# A minibinder for an ASCH domain-containing protein from Salmonella enterica

Target sequence: MTQMKFHPRFVDAFRSGQKTTSLRKMDFCCFPSRTGEDKFFHTDILTRDVTLHDYSSNSDMIFDAGTPYTRVSNLECLLKRQNHKPGELIALVAERDDGTPRAFAIAIIESISILKGSQITDEIAVNDGFNPENHPRDELLAFMRDVYPHKDPLYEMHWLYTFANVQMLSVQDGDA

Starting binder sequence: MTKEEKEKIVKIVKEMMKEKGLKTMSEVIEKQDELLDEYNLTEEELHIALILIFYIEGFEEIF

This is the structural model for those sequences.
Amino acid sequence: MTQMKFHPRFVDAFRSGQKTTSLRKMDFCCFPSRTGEDKFFHTDILTRDVTLHDYSSNSDMIFDAGTPYTRVSNLECLLKRQNHKPGELIALVAERDDGTPRAFAIAIIESISILKGSQITDEIAVNDGFNPENHPRDELLAFMRDVYPHKDPLYEMHWLYTFANVQMLSVQDGDA
Amino acid sequence: MTKEEKEKIVKIVKEMMKEKGLKTMSEVIEKQDELLDEYNLTEEELHIALILIFYIEGFEEIF
Repeated sequence: MTQMKFHPRFVDAFRSGQKTTSLRKMDFCCFPSRTGEDKFFHTDILTRDVTLHDYSSNSDMIFDAGTPYTRVSNLECLLKRQNHKPGELIALVAERDDGTPRAFAIAIIESISILKGSQITDEIAVNDGFNPENHPRDELLAFMRDVYPHKDPLYEMHWLYTFANVQMLSVQDGDA
Repeated sequence: MTKEEKEKIVKIVKEMMKEKGLKTMSEVIEKQDELLDEYNLTEEELHIALILIFYIEGFEEIF
């Protein structure tokens, strides 16, 4: 069973049913354009390079791949750049107070989609486990900046994992 | 864009940022249209330079 790791703060949000998604890095940037045409830049820290990926047409942030320096043609091609699949059964894992990892739930990945950082709303942030009474979009963006201090999440592309059938695991000694 | 062209545009954008007192990617993007016109840059040139400056070089400064 594959795993997905979460900060311990999100365990209660999964338990309550509030958290139904996870936003994850995608290594693409998209900046505002004067013409309104989206251009996506693949960033590769290992090769120390950036490559423009032209966006030809796509309603759901899926790109058409034509050449080594051009578009990714659809979501199917982009999904090869990450390790999860729609329909996959996964373990949700968090570190305990002693630093040891522990599965706290099992879930199904219902869908995998793409979201621009600029499209993050308060509703999306609440569904990602942030406090609805404390500017949840800003809280989510601040969390991302803390995890990746060299990046600007507003200009990032993100994987959006949506979960179904979240089943909390019992702790032997009395998880209520 | 070649490696030499990327290095050149990085220098131009770093000098621009210094001249304008701009320190973050967001500060630059907020003034993007003005800066493109003043410094005669294309959007691609500016965006590539910002990624190289903040994501590539900035990552190395952390590690």

All structures and binding outcomes described here are computed predictions, not measurements.

## The target's S33–R34 loop

The first design carries D37->N/E43->D. In the starting binder, which is the initial reference, D37 on helix 2 forms a salt bridge with target R34, while E43 on helix 3 hydrogen-bonds to target S33 and the R34 backbone. The variant is predicted to bind worse. No reliable pose emerges; the lost charge, the shorter reach of aspartate, or both may be responsible.

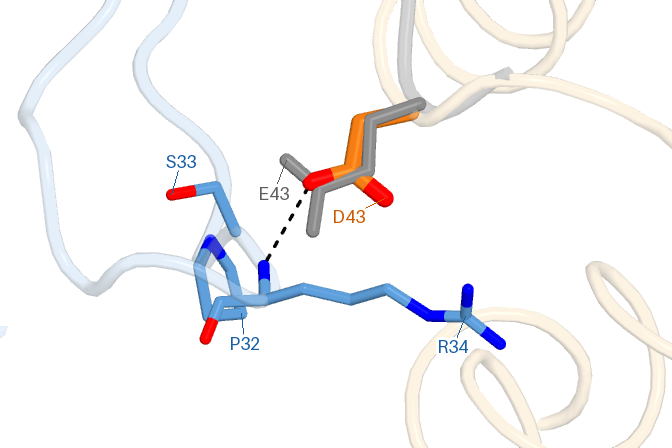
E43->D beside target P32, S33 and R34, with the old side chain gray, the new one orange and target residues blue. Dashes in these pictures mark polar contacts in a single prediction; the discussion ignores those that don't recur across predictions.

D37->W replaces the same partner of target R34, this time alone. It yields a looser binder in the prediction. The binding mode is uncertain, but both designs that remove this carboxylate fall behind, suggesting that the charge pair matters.

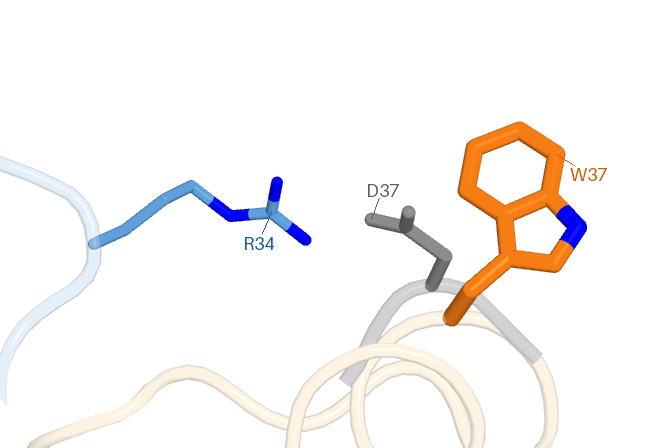
D37->W beside target R34.

## Helix 3 and the target's strands

Y55->K/F59->D replaces two aromatic residues. Binder Y55 lies against target C29, T43, K151 and E156, hydrogen-bonding to E156 and the D152 backbone; binder F59 touches target I45 and H150. Predicted affinity is maintained, and the reference stays. The new K55 hydrogen-bonds to target T43 and pairs with E156, while binder D59 makes little contact. These polar interactions may offset the lost packing and the nearby positive charge of target K151.

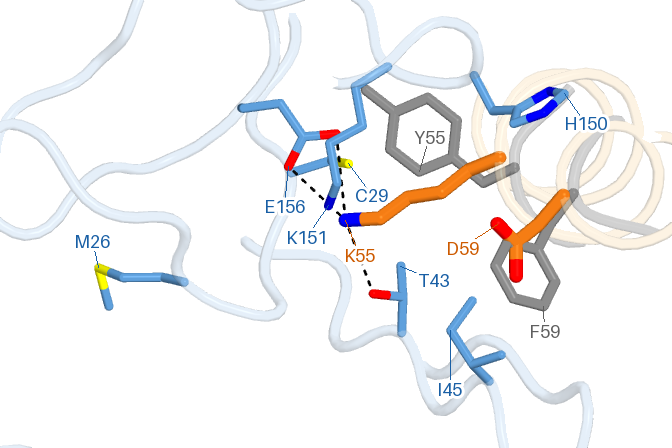
Y55->K/F59->D among target T43, I45, H150, K151 and E156.

E44->L/H47->V alters binder E44, which rests on target L52, and binder H47, which lies against target F31 and F41. The computed outcome is a large loss against the reference. The binder cannot be placed with confidence. Valine may be too short to reach the two phenylalanines, though the mutations' effects are not separated.

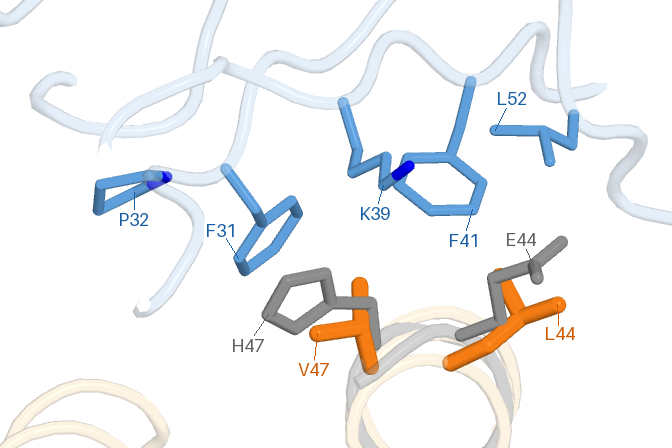
E44->L/H47->V near target F31, F41 and L52.

I56->F enlarges a binder side chain that touches target I45 and R48. Binding is predicted to improve greatly. F56 keeps both neighbors, extends to target D44 and D49, and makes a backbone hydrogen bond to R48, although binder I62 loses contact with target H150. The broad ring probably covers this surface more fully than isoleucine. This design becomes the reference.

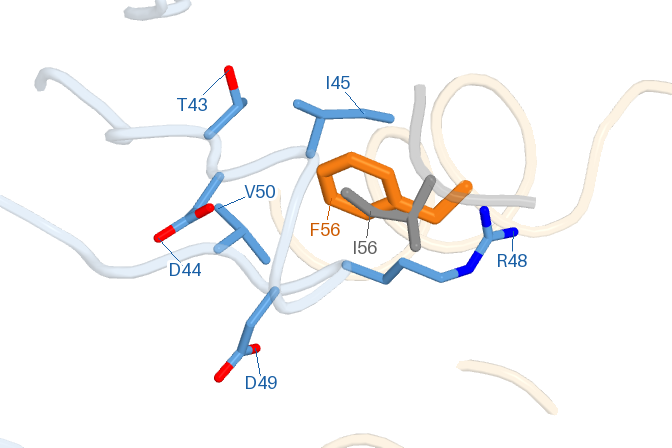
I56->F beside target D44, I45, R48 and D49.

E43->M/I51->E changes the binder's link to target S33 and R34, along with an isoleucine nestled among target C29, F31, F41, T43 and V50. The variant shows a large loss of predicted affinity. With no dependable pose, the cause is conjectural: methionine cannot reproduce the carboxylate's hydrogen bonds, and glutamate brings charge into a mostly nonpolar patch.

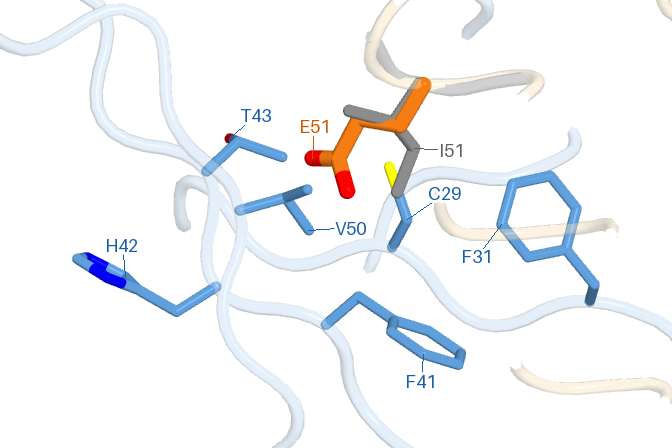
I51->E, laid onto the earlier design's pose, among target C29, F31, F41, T43 and V50.

F54->S/Y55->W alters binder F54, which only grazes target H150, and the tyrosine bonded to target D152 and E156. The modelled interface binds worse. S54 hydrogen-bonds to the target H150 backbone; W55 keeps a bond to target E156 but loses D152 and C29, meeting D27 and I45 instead. Binder I51 and F56 both lose some packing, so the bulkier ring may be shifting the helix.

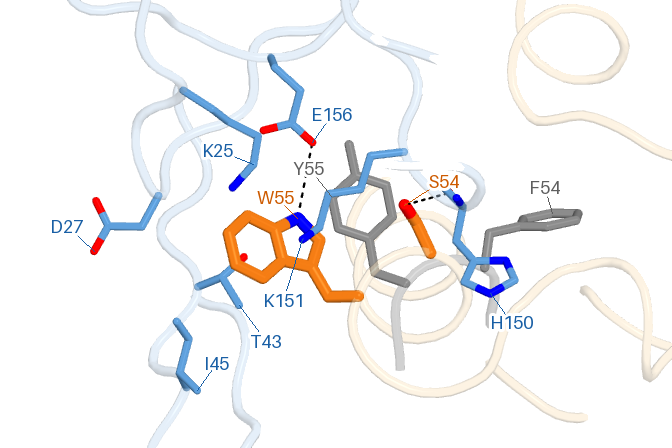
F54->S/Y55->W near target D27, T43, I45, H150 and E156.

F59->L changes a binder residue that has no persistent target contact in the current reference. It yields a binder predicted to be equivalent and is not kept. L59 reaches target I45 and H150, while binder F56 loses its backbone bond to target R48; the two effects may cancel.

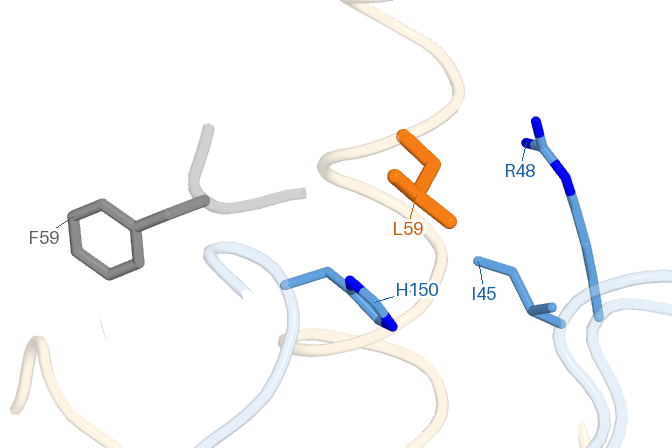
F59->L near target I45, R48 and H150, with the old binder laid onto the new pose.

## Around target F31, Y155 and E156

M25->Q/D33->T lies on helix 2, where binder M25 contacts target F31 and Y155, and binder D33 holds target R34 through packing, a salt bridge and a backbone hydrogen bond. Predicted affinity decreases sharply. Q25 retains only target Y155, and T33 scarcely meets target R34. Either loss could account for the result.

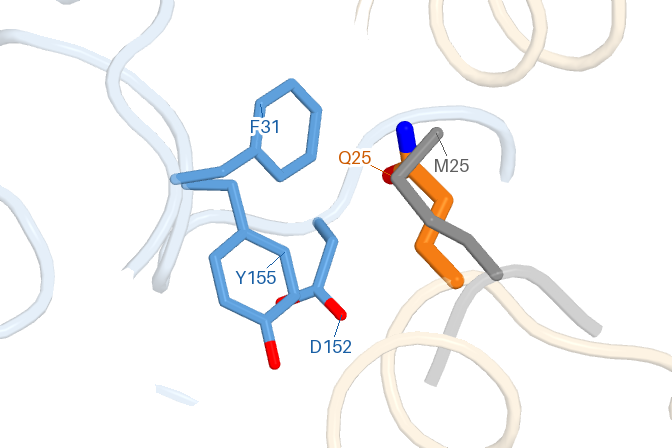
M25->Q near target F31, D152 and Y155.

Y55->F/F56->M removes the hydroxyl from the binder tyrosine bonded to target D152 and E156, and replaces the ring covering target D44, I45, R48 and D49. The predicted outcome is a heavy loss. No trustworthy pose is found, and lost hydrogen bonds and lost aromatic packing are both plausible causes.

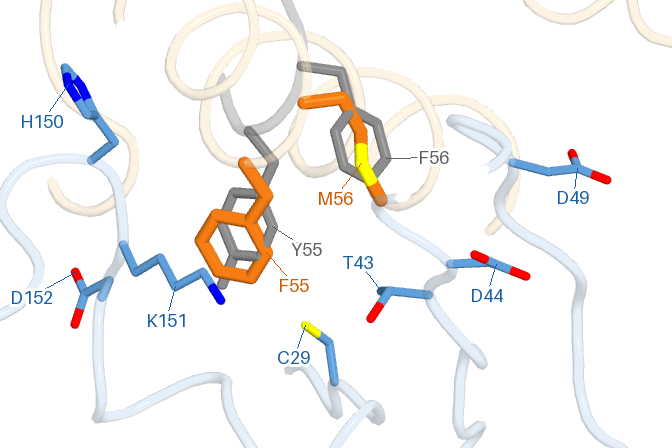
Y55->F/F56->M near target C29, T43, D44, D49 and D152.

H47->I changes only the binder histidine lying against target F31 and F41. Binding is expected to deteriorate severely. The complex is poorly defined, but the result echoes the design containing H47->V. A flat ring probably suits these aromatic neighbors better than a branched aliphatic side chain does.

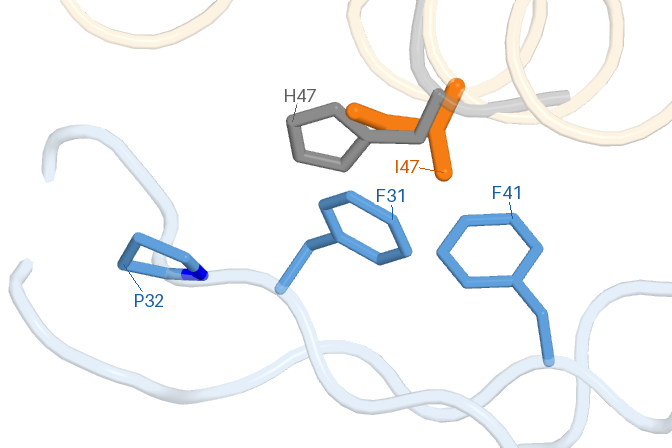
H47->I beside target F31, P32 and F41.

I29->V/D33->N trims a binder residue touching target F31, P32 and Y155, and neutralizes an aspartate paired with target R34. It yields a tighter binder in the prediction. V29 keeps the same neighbors, while N33 retains the packing and backbone bond to target R34 and exchanges the salt bridge for a hydrogen bond. A neutral partner may suffice because binder D37 still supplies a charge, but the contacts do not clearly explain the gain. Both mutations join F56 in the new reference.

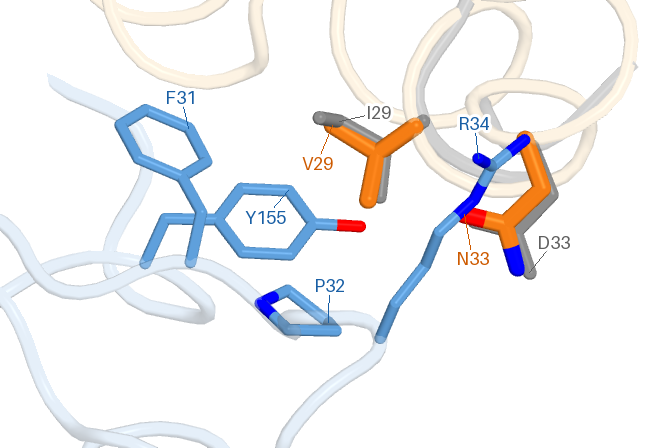
I29->V/D33->N beside target F31, P32, R34 and Y155.

L36->V shortens a helix 2 residue that only brushes target R34. Computed affinity is maintained, and the mutation is not carried forward. V36 is equally peripheral, which probably explains the tolerance; a new salt bridge between binder E44 and target K39 brings no evident benefit.

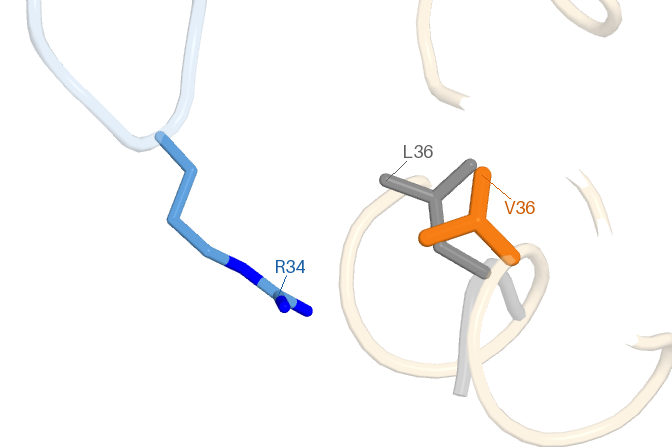
L36->V beside target R34.

V29->I/Y55->K restores the binder's isoleucine against target F31, P32 and Y155, and replaces its tyrosine beside target C29, T43, K151 and E156. The modelled outcome is a large loss. I29 keeps the valine's contacts, and K55 again bonds to target T43 and E156 close to the like-charged K151. Lysine was tolerated earlier alongside D59, so its effect may depend on context, or the reversion may contribute.

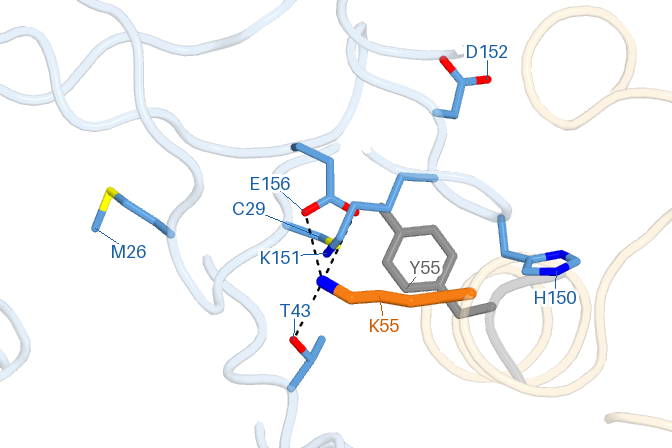
Y55->K among target C29, T43, K151, D152 and E156.

I51->T/Y55->E makes the binder more polar where I51 meets target C29, F31, F41, T43 and V50, and where Y55 bonds to target D152 and E156. Binding is predicted to remain about the same, and the reference stands. T51 retains only target V50, while E55 forms a salt bridge with target K25 despite lying near the acidic E156. That bridge, and new packing of binder L50 on target F31, may compensate.

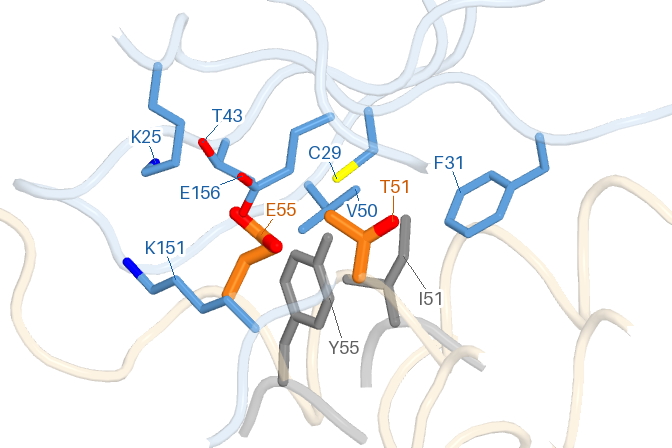
I51->T/Y55->E near target K25, C29, T43, V50 and E156.

## Helix 2 along target P32 to R34

N33->G removes the side chain of a binder residue that rests against and hydrogen-bonds to target R34. The variant loses predicted affinity. Only the backbone bond survives, suggesting that the side-chain contacts are useful; glycine may also destabilize the helix.

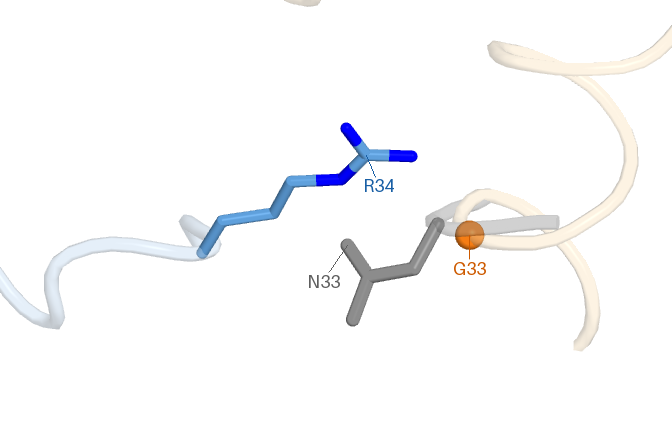
N33->G beside target R34.

Q32->T shortens the binder residue that hydrogen-bonds to the backbone of target P32. The resulting interface is predicted to bind far worse. T32 makes no lasting target contact, probably because its hydroxyl cannot span the distance that glutamine's amide does.

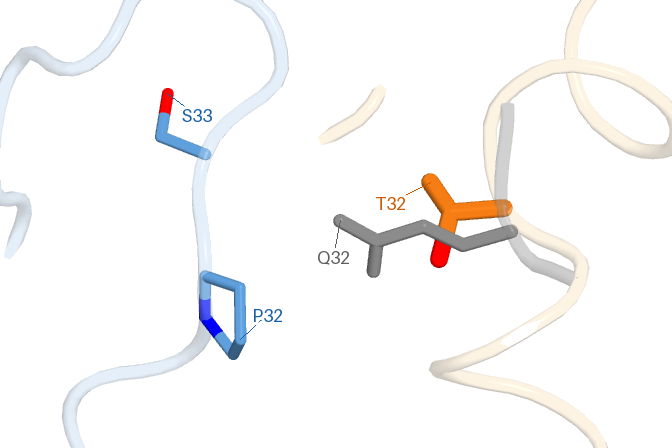
Q32->T near target P32 and S33.

## The target's D44 to V50 surface

L52->V/F56->S shrinks binder L52, which touches target V50, and the ring spread over target D44, I45, R48 and D49. It yields a much looser binder in the prediction. V52 has no stable contact, S56 only skims target V50, and binder K6 loses its bonds to target D49 and V50. The smaller residues seem to leave this edge unsupported.

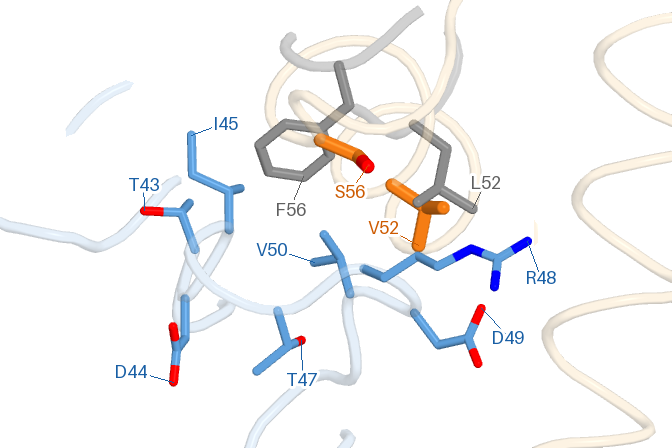
L52->V/F56->S near target D44, I45, R48, D49 and V50.

F56->E replaces that same binder ring alone, over the same target residues. Predicted affinity decreases steeply. E56 finds no steady partner, even in target R48, and binder Y55 loses its bond to the target D152 backbone. The site appears to reward broad packing, and target D44 and D49 may repel a carboxylate.

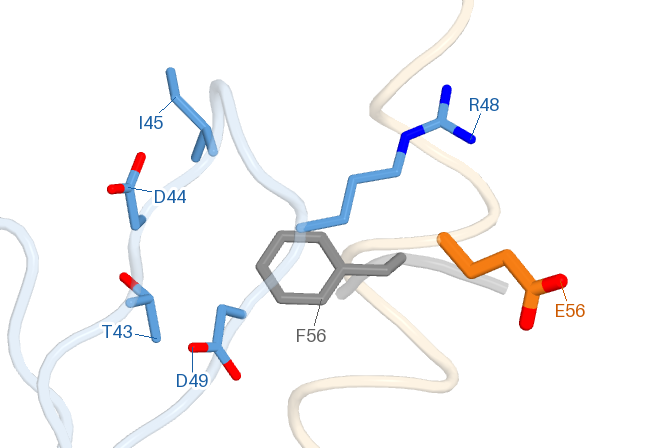
F56->E beside target D44, I45, R48 and D49.

## The interface as a whole

The best design carries I29->V/D33->N/I56->F. Its interface is modelled with confidence, and it is predicted to bind far better than the starting binder.

Final binder sequence: MTKEEKEKIVKIVKEMMKEKGLKTMSEVVEKQNELLDEYNLTEEELHIALILIFYFEGFEEIF

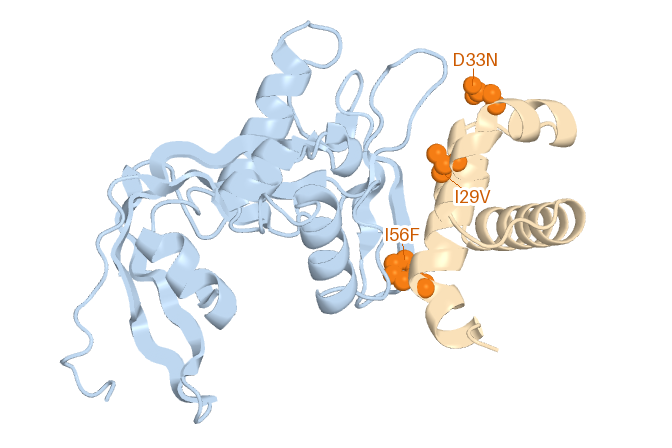
The final complex, with the target pale blue, the binder pale orange and side chains that differ from the start as orange spheres.

On helix 3, the predictions favor rings against the target: phenylalanine at binder position 56, over target D44, I45, R48 and D49, and histidine at 47, against target F31 and F41. Along the target's P32 to R34 loop, they favor polar binder side chains with enough reach, namely Q32, N33 and an acidic D37. Binder V29, favored together with N33, joins M25 in covering target F31 and Y155. Support for keeping binder M25, E43 and L52 comes only from paired mutations.

Binder positions 36 and 59 appear tolerant. Binder I51 and Y55 pack extensively and are reasonable defaults, although some polar replacements hold level in particular combinations. The predictions argue against small or acidic residues at binder position 56, branched aliphatic residues at 47, a shortened side chain at 32, glycine at 33 and removal of the charge at 37.